The target was a Sel1-like repeat-containing serine/threonine protein kinase from Catenulispora, possibly a single domain of it, with this sequence: MWHLHEQEHIARWQAAAADGDIEAMLHLAHAAKHHDPAEAERWLRTATDLGSLEAAHKLGVMLCHRGDPETGEDFVHRAAIGGYQDAIATMGQFCERRGDLEGADAWFCKVSADDDSS

The starting design was a 66-residue minibinder: QLNLSAKDARELYERVWDDFLYFALYASDDGFADPAERREKRRERQEKFREFPELLREIRAVLAAQ

The site lay mostly on the target's helices and mixed nonpolar residues (L44, V61, M62, F94, F108) with basic (K33, K58, R97) and acidic ones (E54, D86, E96, D105). No binder was made or assayed; all structures and binding effects were predicted. Each step mutated the best binder so far, called the reference, and was compared with it. The first reference was the starting design, which could not be placed reliably on the target.

Step 1 changed F to L at position 20, in the binder's first helix, and R to T at position 57, in its second. Neither original residue had assignable contacts. With these mutations, the binder was predicted to bind less avidly, and they were dropped. The variant also lacked a reliable pose, so contacts could not explain the decline.

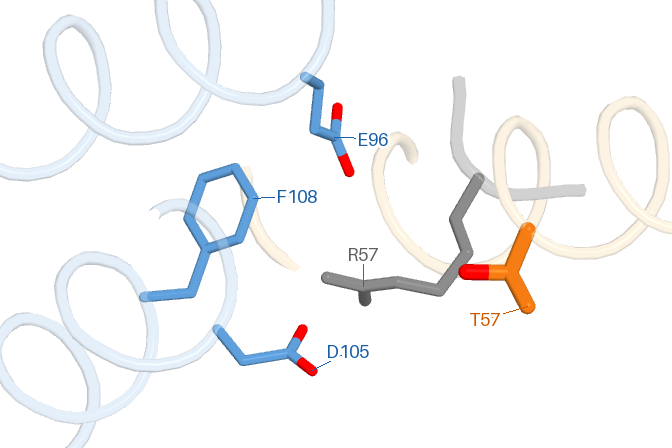
R to T at position 57 near target E96, D105 and F108, with the old side chain gray, the new one orange and target residues blue. In every panel, a dashed line is a polar contact in that particular model; some don't hold up in repeat predictions, and the text doesn't count them.

Step 2 changed D to Q at loop position 29 and R to S at position 60 in the second helix, neither with known partners. The variant kept its predicted affinity and was not adopted. Removing these opposite charges left its placement unresolved.

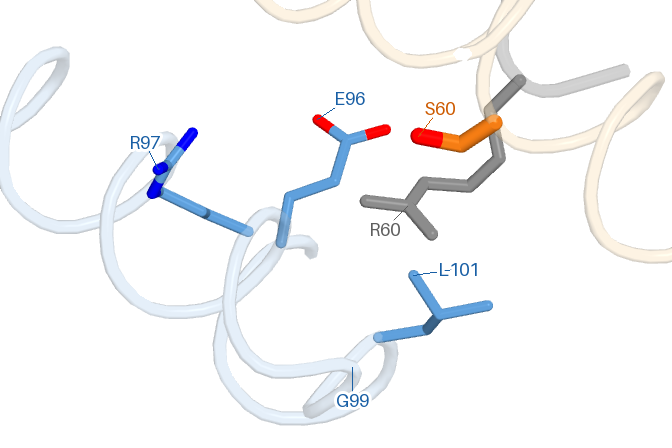
R to S at position 60, with target E96, R97, G99 and L101.

Step 3 changed G to P at loop position 31, which had no defined contacts. For predicted binding, the mutation was neutral, and the reference stood. Proline restricts a backbone that glycine leaves flexible, but no settled pose followed.

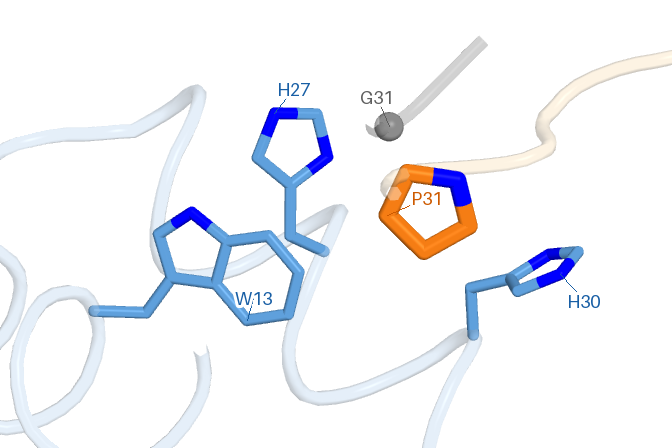
G to P at position 31, with target W13, H27 and H30.

Step 4 changed S to T at loop position 28, also without known partners. The computed consequence was preserved binding, and the mutation was set aside. Adding a methyl group beside the hydroxyl did not resolve how the binder sat.

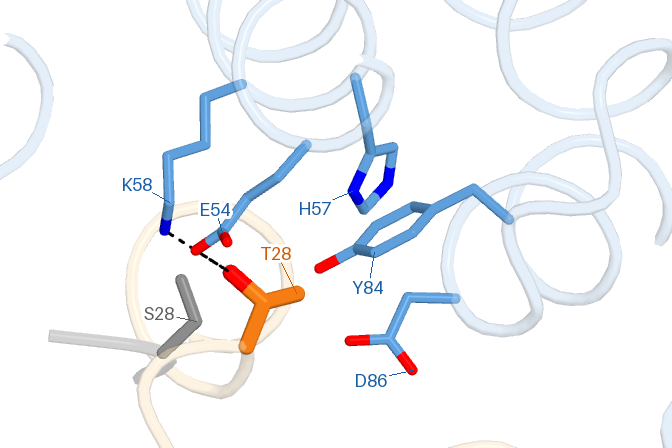
S to T at position 28, with target E54, H57, K58, Y84 and D86.

Step 5 changed L to F at position 25 and Y to D at position 26, at the end of the first helix, where no contacts could yet be assigned. The variant was expected to bind far more tightly and became the reference. It took a well-defined pose, with F25 packed against target K33, L44, K58 and M62 and its backbone hydrogen-bonded to K58. D26 formed a salt bridge with target K33. The ring probably suited a patch built from nonpolar residues and lysine hydrocarbon stems, while the carboxylate matched a lysine's charged tip. Their separate contributions were unknown.

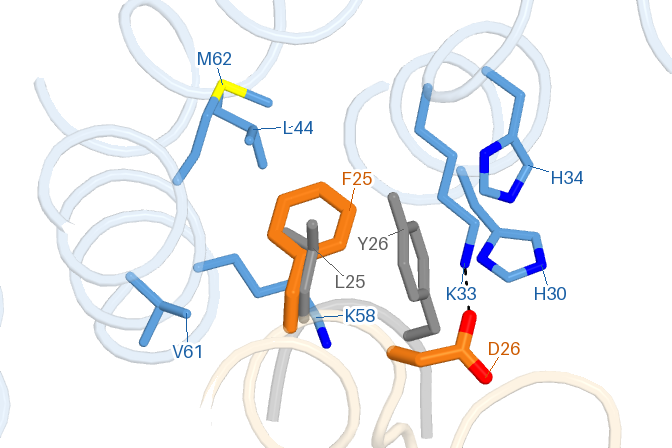
L to F at position 25 and Y to D at position 26, with target H30, K33, H34, L44, K58, V61 and M62.

Step 6 changed F to H at position 49 in the second helix, where the phenyl ring had rested on target D86 and A89. Predicted affinity improved, and H49 was carried forward. Histidine still packed against A89 and now hydrogen-bonded to D86. The gain likely came from giving the carboxylate a polar partner while retaining a flat ring.

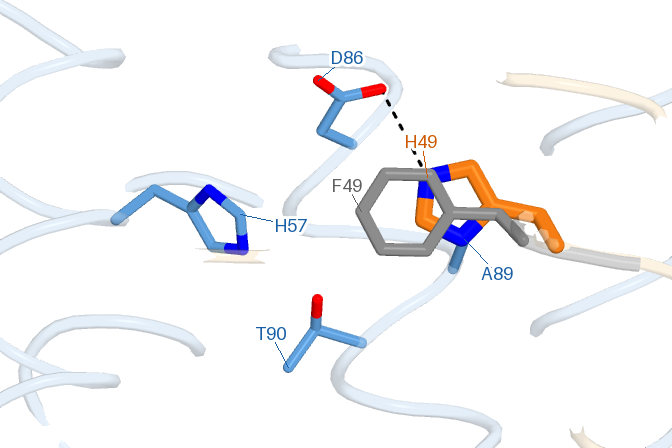
F to H at position 49, with target H57, D86, A89 and T90.

Step 7 changed S to N at position 28 and R to L at position 57. S28 had grazed target E54 and K58, while R57 had packed against E96 and formed salt bridges with E96 and D105. With this pair, the modelled binder bound far less avidly, and the reference was retained. The variant had no reliable pose. Leucine cannot pair with acidic side chains, which made the loss of R57 the likelier cause, although N28 was not tested alone.

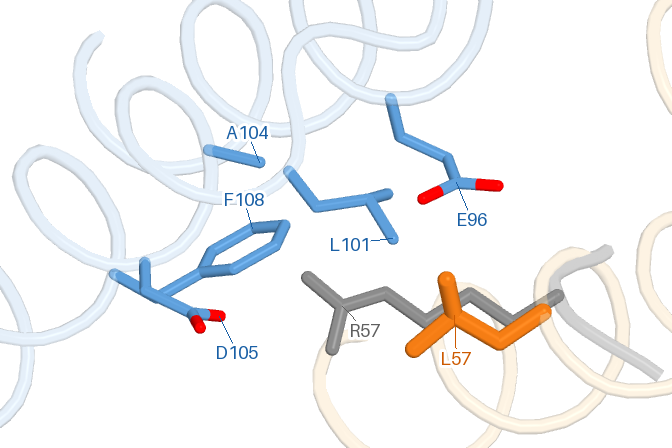
R to L at position 57, laid onto the reference pose, with target E96, L101, A104, D105 and F108.

Step 8 changed Y to W at position 13 and Y to D at position 22, both in the first helix. Y13 had lain against target R97, and Y22 had no persistent partner. The variant lost predicted affinity and was discarded. W13 still packed on R97, and D22 only brushed target K33 and H65. Binder H49 gained a backbone hydrogen bond to target Q93 and binder P53 met target E96, while binder R60 lost its hydrogen bond to the R97 backbone. These mixed shifts did not clearly explain the decline.

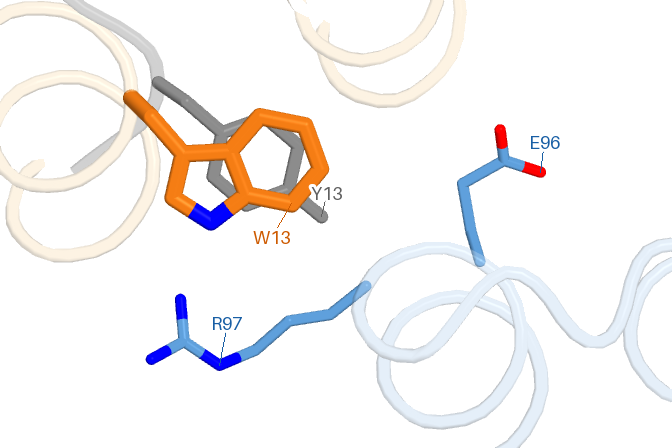
Y to W at position 13, with target E96 and R97.

Step 9 changed L to G at position 21 in the first helix and Q to R at position 46 in the second. L21 had packed against target V61 and H65, and Q46 had hydrogen-bonded to target D115. For predicted binding, the pair was strongly detrimental, and neither was kept. The pose became uncertain. Glycine removes the packing side chain and tends to destabilize helices, a plausible cause, though R46 may have contributed.

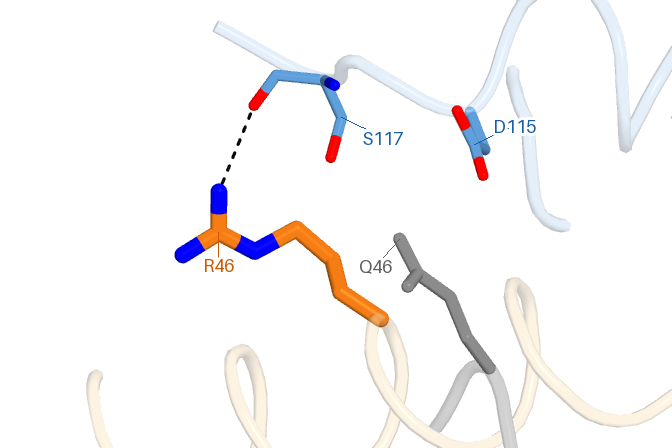
Q to R at position 46, with target D115 and S117.

Step 10 changed E to Q at position 14 in the first helix and A to S at loop position 27. E14 had formed a salt bridge with target R97, and the A27 backbone had hydrogen-bonded to target K58. The computed consequence was greatly weakened binding, so the reference stayed. No dependable pose remained. Glutamine lacks the charge that paired with R97, and serine might have disturbed the loop, but this step could not separate the effects.

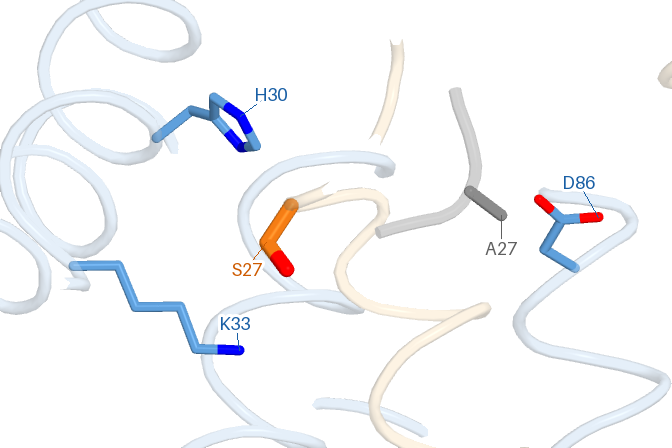
A to S at position 27, laid onto the reference pose, with target H30, K33 and D86.

Step 11 changed A to G at position 24 and D to L at position 26. A24, in the first helix, had packed on target V61, and D26 in this reference only skimmed target H30 and K58. The variant was expected to bind far less tightly and was dropped. It could not be placed reliably. Losing a helix-favoring methyl group, or an acid near the target's lysines, could have unsettled the segment around binder F25.

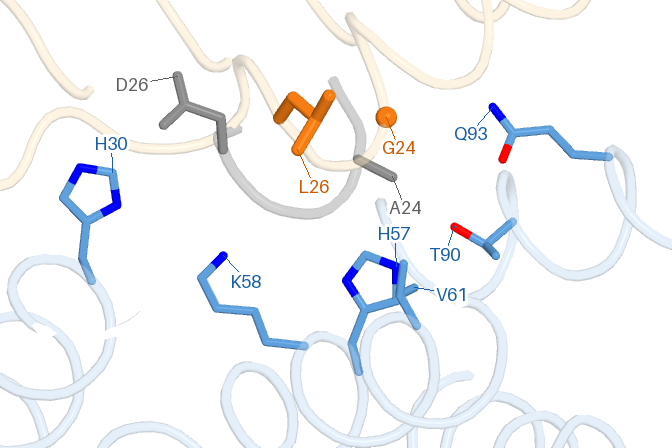
A to G at position 24 and D to L at position 26, with target H30, H57, K58, V61, T90 and Q93.

Step 12 changed E to R at position 14 and L to M at position 56 in the second helix. E14 had paired with target R97, and L56 had lightly touched target Q93 and E96. Predicted affinity declined sharply, and the reference was unchanged. R14 made no lasting contact, and M56 only grazed Q93 and R97. A hydrogen bond to the R97 backbone was gained by binder Y13 and lost by binder R60. Replacing attraction to R97 with like-charge repulsion was the probable main cause.

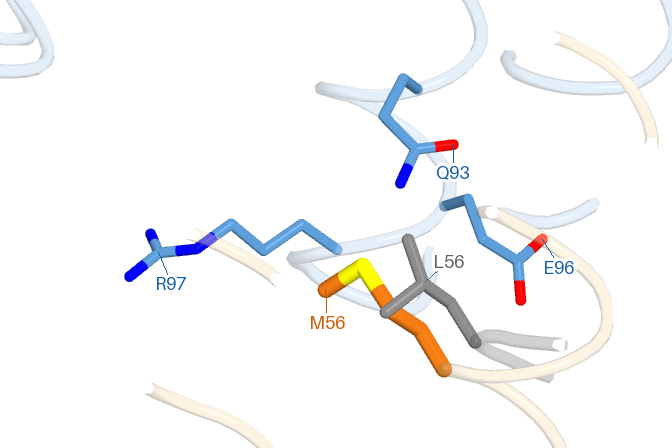
L to M at position 56, with target Q93, E96 and R97.

Step 13 changed D to H at position 26 and H back to F at position 49. D26 had marginal contact with target H30 and K58, while H49 had hydrogen-bonded to target D86 and packed on A89. With both mutations, the binder was predicted to bind less avidly, and they were rejected. H26 packed against target K33, and F49 lay on D86 and A89 without the hydrogen bond. Binder Y13 gained a hydrogen bond to target E96, whose salt bridge with binder R57 disappeared. The decline agreed with step 6, leaving the effect of H26 unclear.

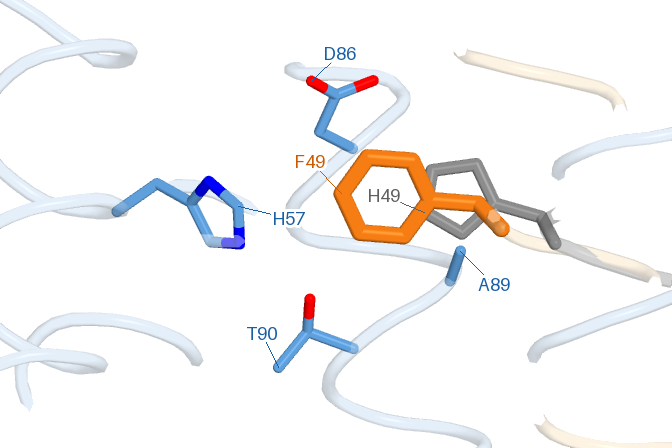
H to F at position 49, with target H57, D86, A89 and T90.

Step 14 changed only E to Q at position 14, the salt-bridge partner of target R97. The variant lost predicted affinity and was not kept. Q14 scarcely reached R97, and a new hydrogen bond from binder S28 to target E54 did not compensate. Because the two side chains are similar in size, charge appeared to be what mattered. The larger loss in step 10 suggested that S27 had added a penalty there.

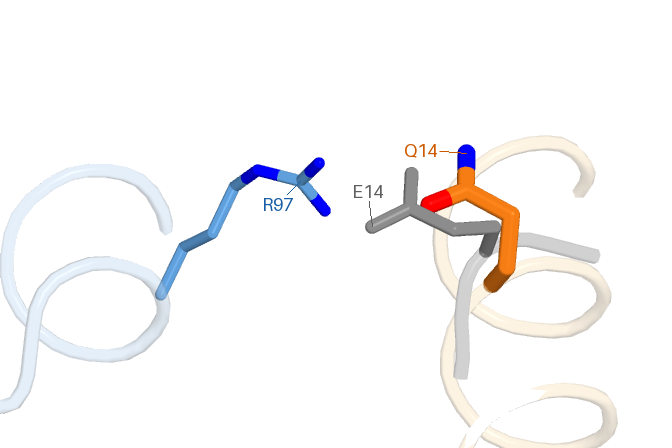
E to Q at position 14, with target R97.

Step 15 changed G to E at loop position 31 and P to R at position 53 in the second helix. G31 had no consistent partner, and P53 had packed against target Q93 and F108. For predicted binding, the pair was beneficial, and it entered the reference. R53 packed on target E96 and F108 and formed salt bridges with E96 and D105, whereas E31 only brushed target H27. Binder Q46 gained packing on target V111 and binder H49 a backbone hydrogen bond to Q93, while binder R60 lost its bond to the R97 backbone. Arginine's fit to the acidic patch, perhaps aided by removing a helix proline, was the likelier source of the gain, though neither mutation was isolated.

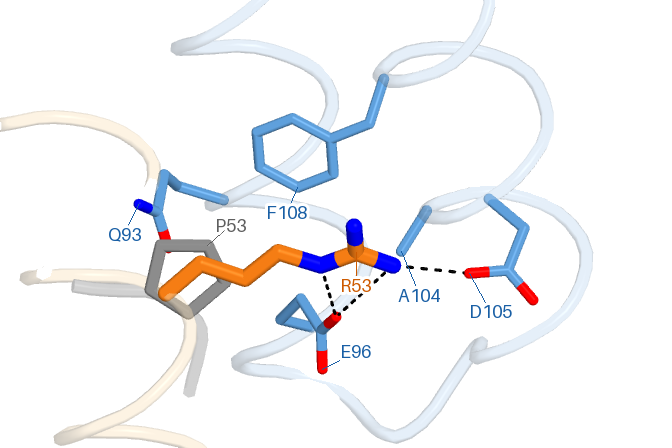
P to R at position 53, with target Q93, E96, A104, D105 and F108.

Step 16 changed Y to D at position 22 and R to A at position 50 in the second helix, neither of which had steady target contact. The computed consequence was preserved binding, and the reference stood. D22 again grazed target K33 and H65, and A50 remained uninvolved, so both positions appeared peripheral. This pointed toward W13 as the liability in step 8, although the backgrounds differed.

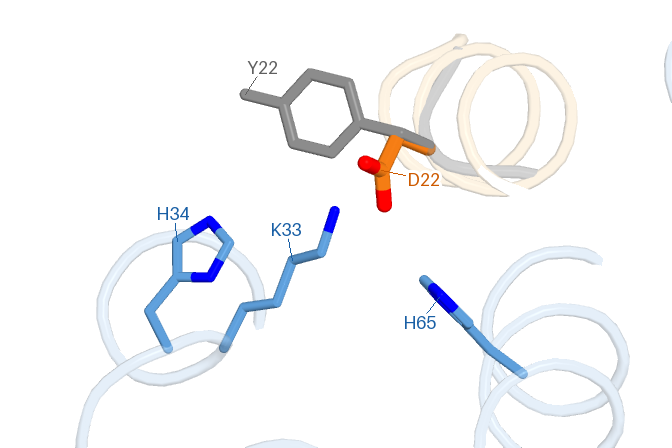
Y to D at position 22, with target K33, H34 and H65.

Step 17 changed Q to M at position 46, which had packed against target V111. The variant was expected to bind about as well as the reference and was not adopted. M46 packed on target Q85, D86 and V111, and binder R42 gained contact with Q85. The wider contact brought no evident benefit, possibly because the added partners were polar.

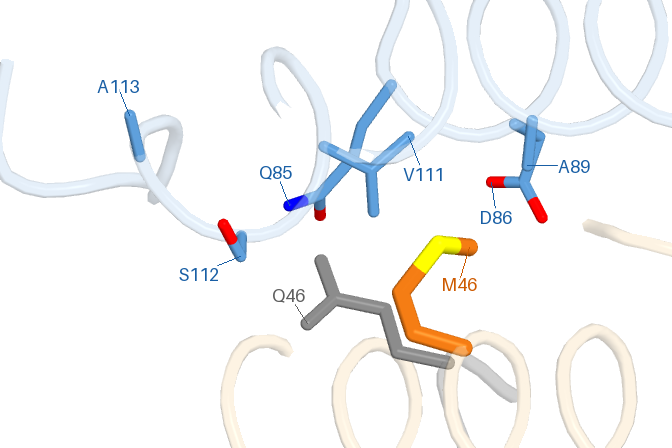
Q to M at position 46, with target Q85, D86, A89, V111, S112 and A113.

The best design came from step 15 and carried F25, D26, E31, H49 and R53. It had a confidently modelled interface and was predicted to bind far better than the start. Its sequence was: QLNLSAKDARELYERVWDDFLYFAFDASDDEFADPAERREKRRERQEKHREFRELLREIRAVLAAQ

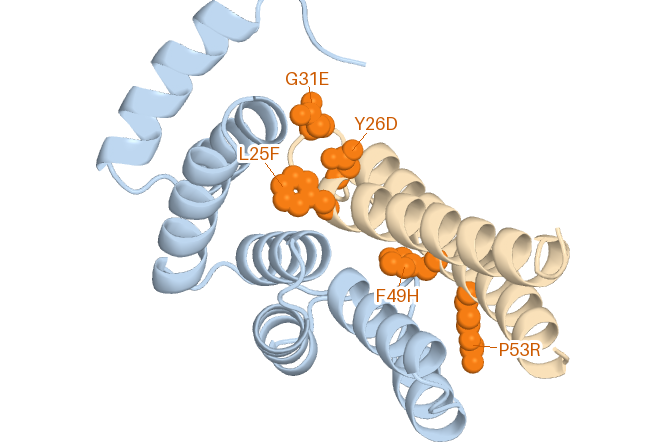
The whole final complex, with the target pale blue, the binder pale orange and side chains that differ from the start as orange spheres.

Overall, the predictions favored a nonpolar face on the binder's first helix, flanked by acids. F25 occupied the patch formed by target K33, L44, K58 and M62, with L21 and A24 against V61. The binder's aromatic W17 packed on target Q93, F94 and R97, F20 on T90 and Q93, and Y13 on R97, though W17 was never varied. Binder E14 paired with target R97 and D26 with K33, while D18 hydrogen-bonded to H65, S28 to E54, and the backbones of F25 and A27 to K58.

On the second helix, the predictions favored partners for the target's acids: H49 as a hydrogen-bonding ring beside D86, R45 paired with the same residue, R53 and R57 against E96 and D105, and R60 against E96. Binder positions 22, 46 and 50 tolerated the changes in steps 16 and 17. The predictions argued against losing or reversing the charge at position 14 and against phenylalanine at 49. On the weaker evidence of paired mutations, they also disfavored glycine at 21 or 24, tryptophan at 13, serine at 27 and an uncharged residue at 57.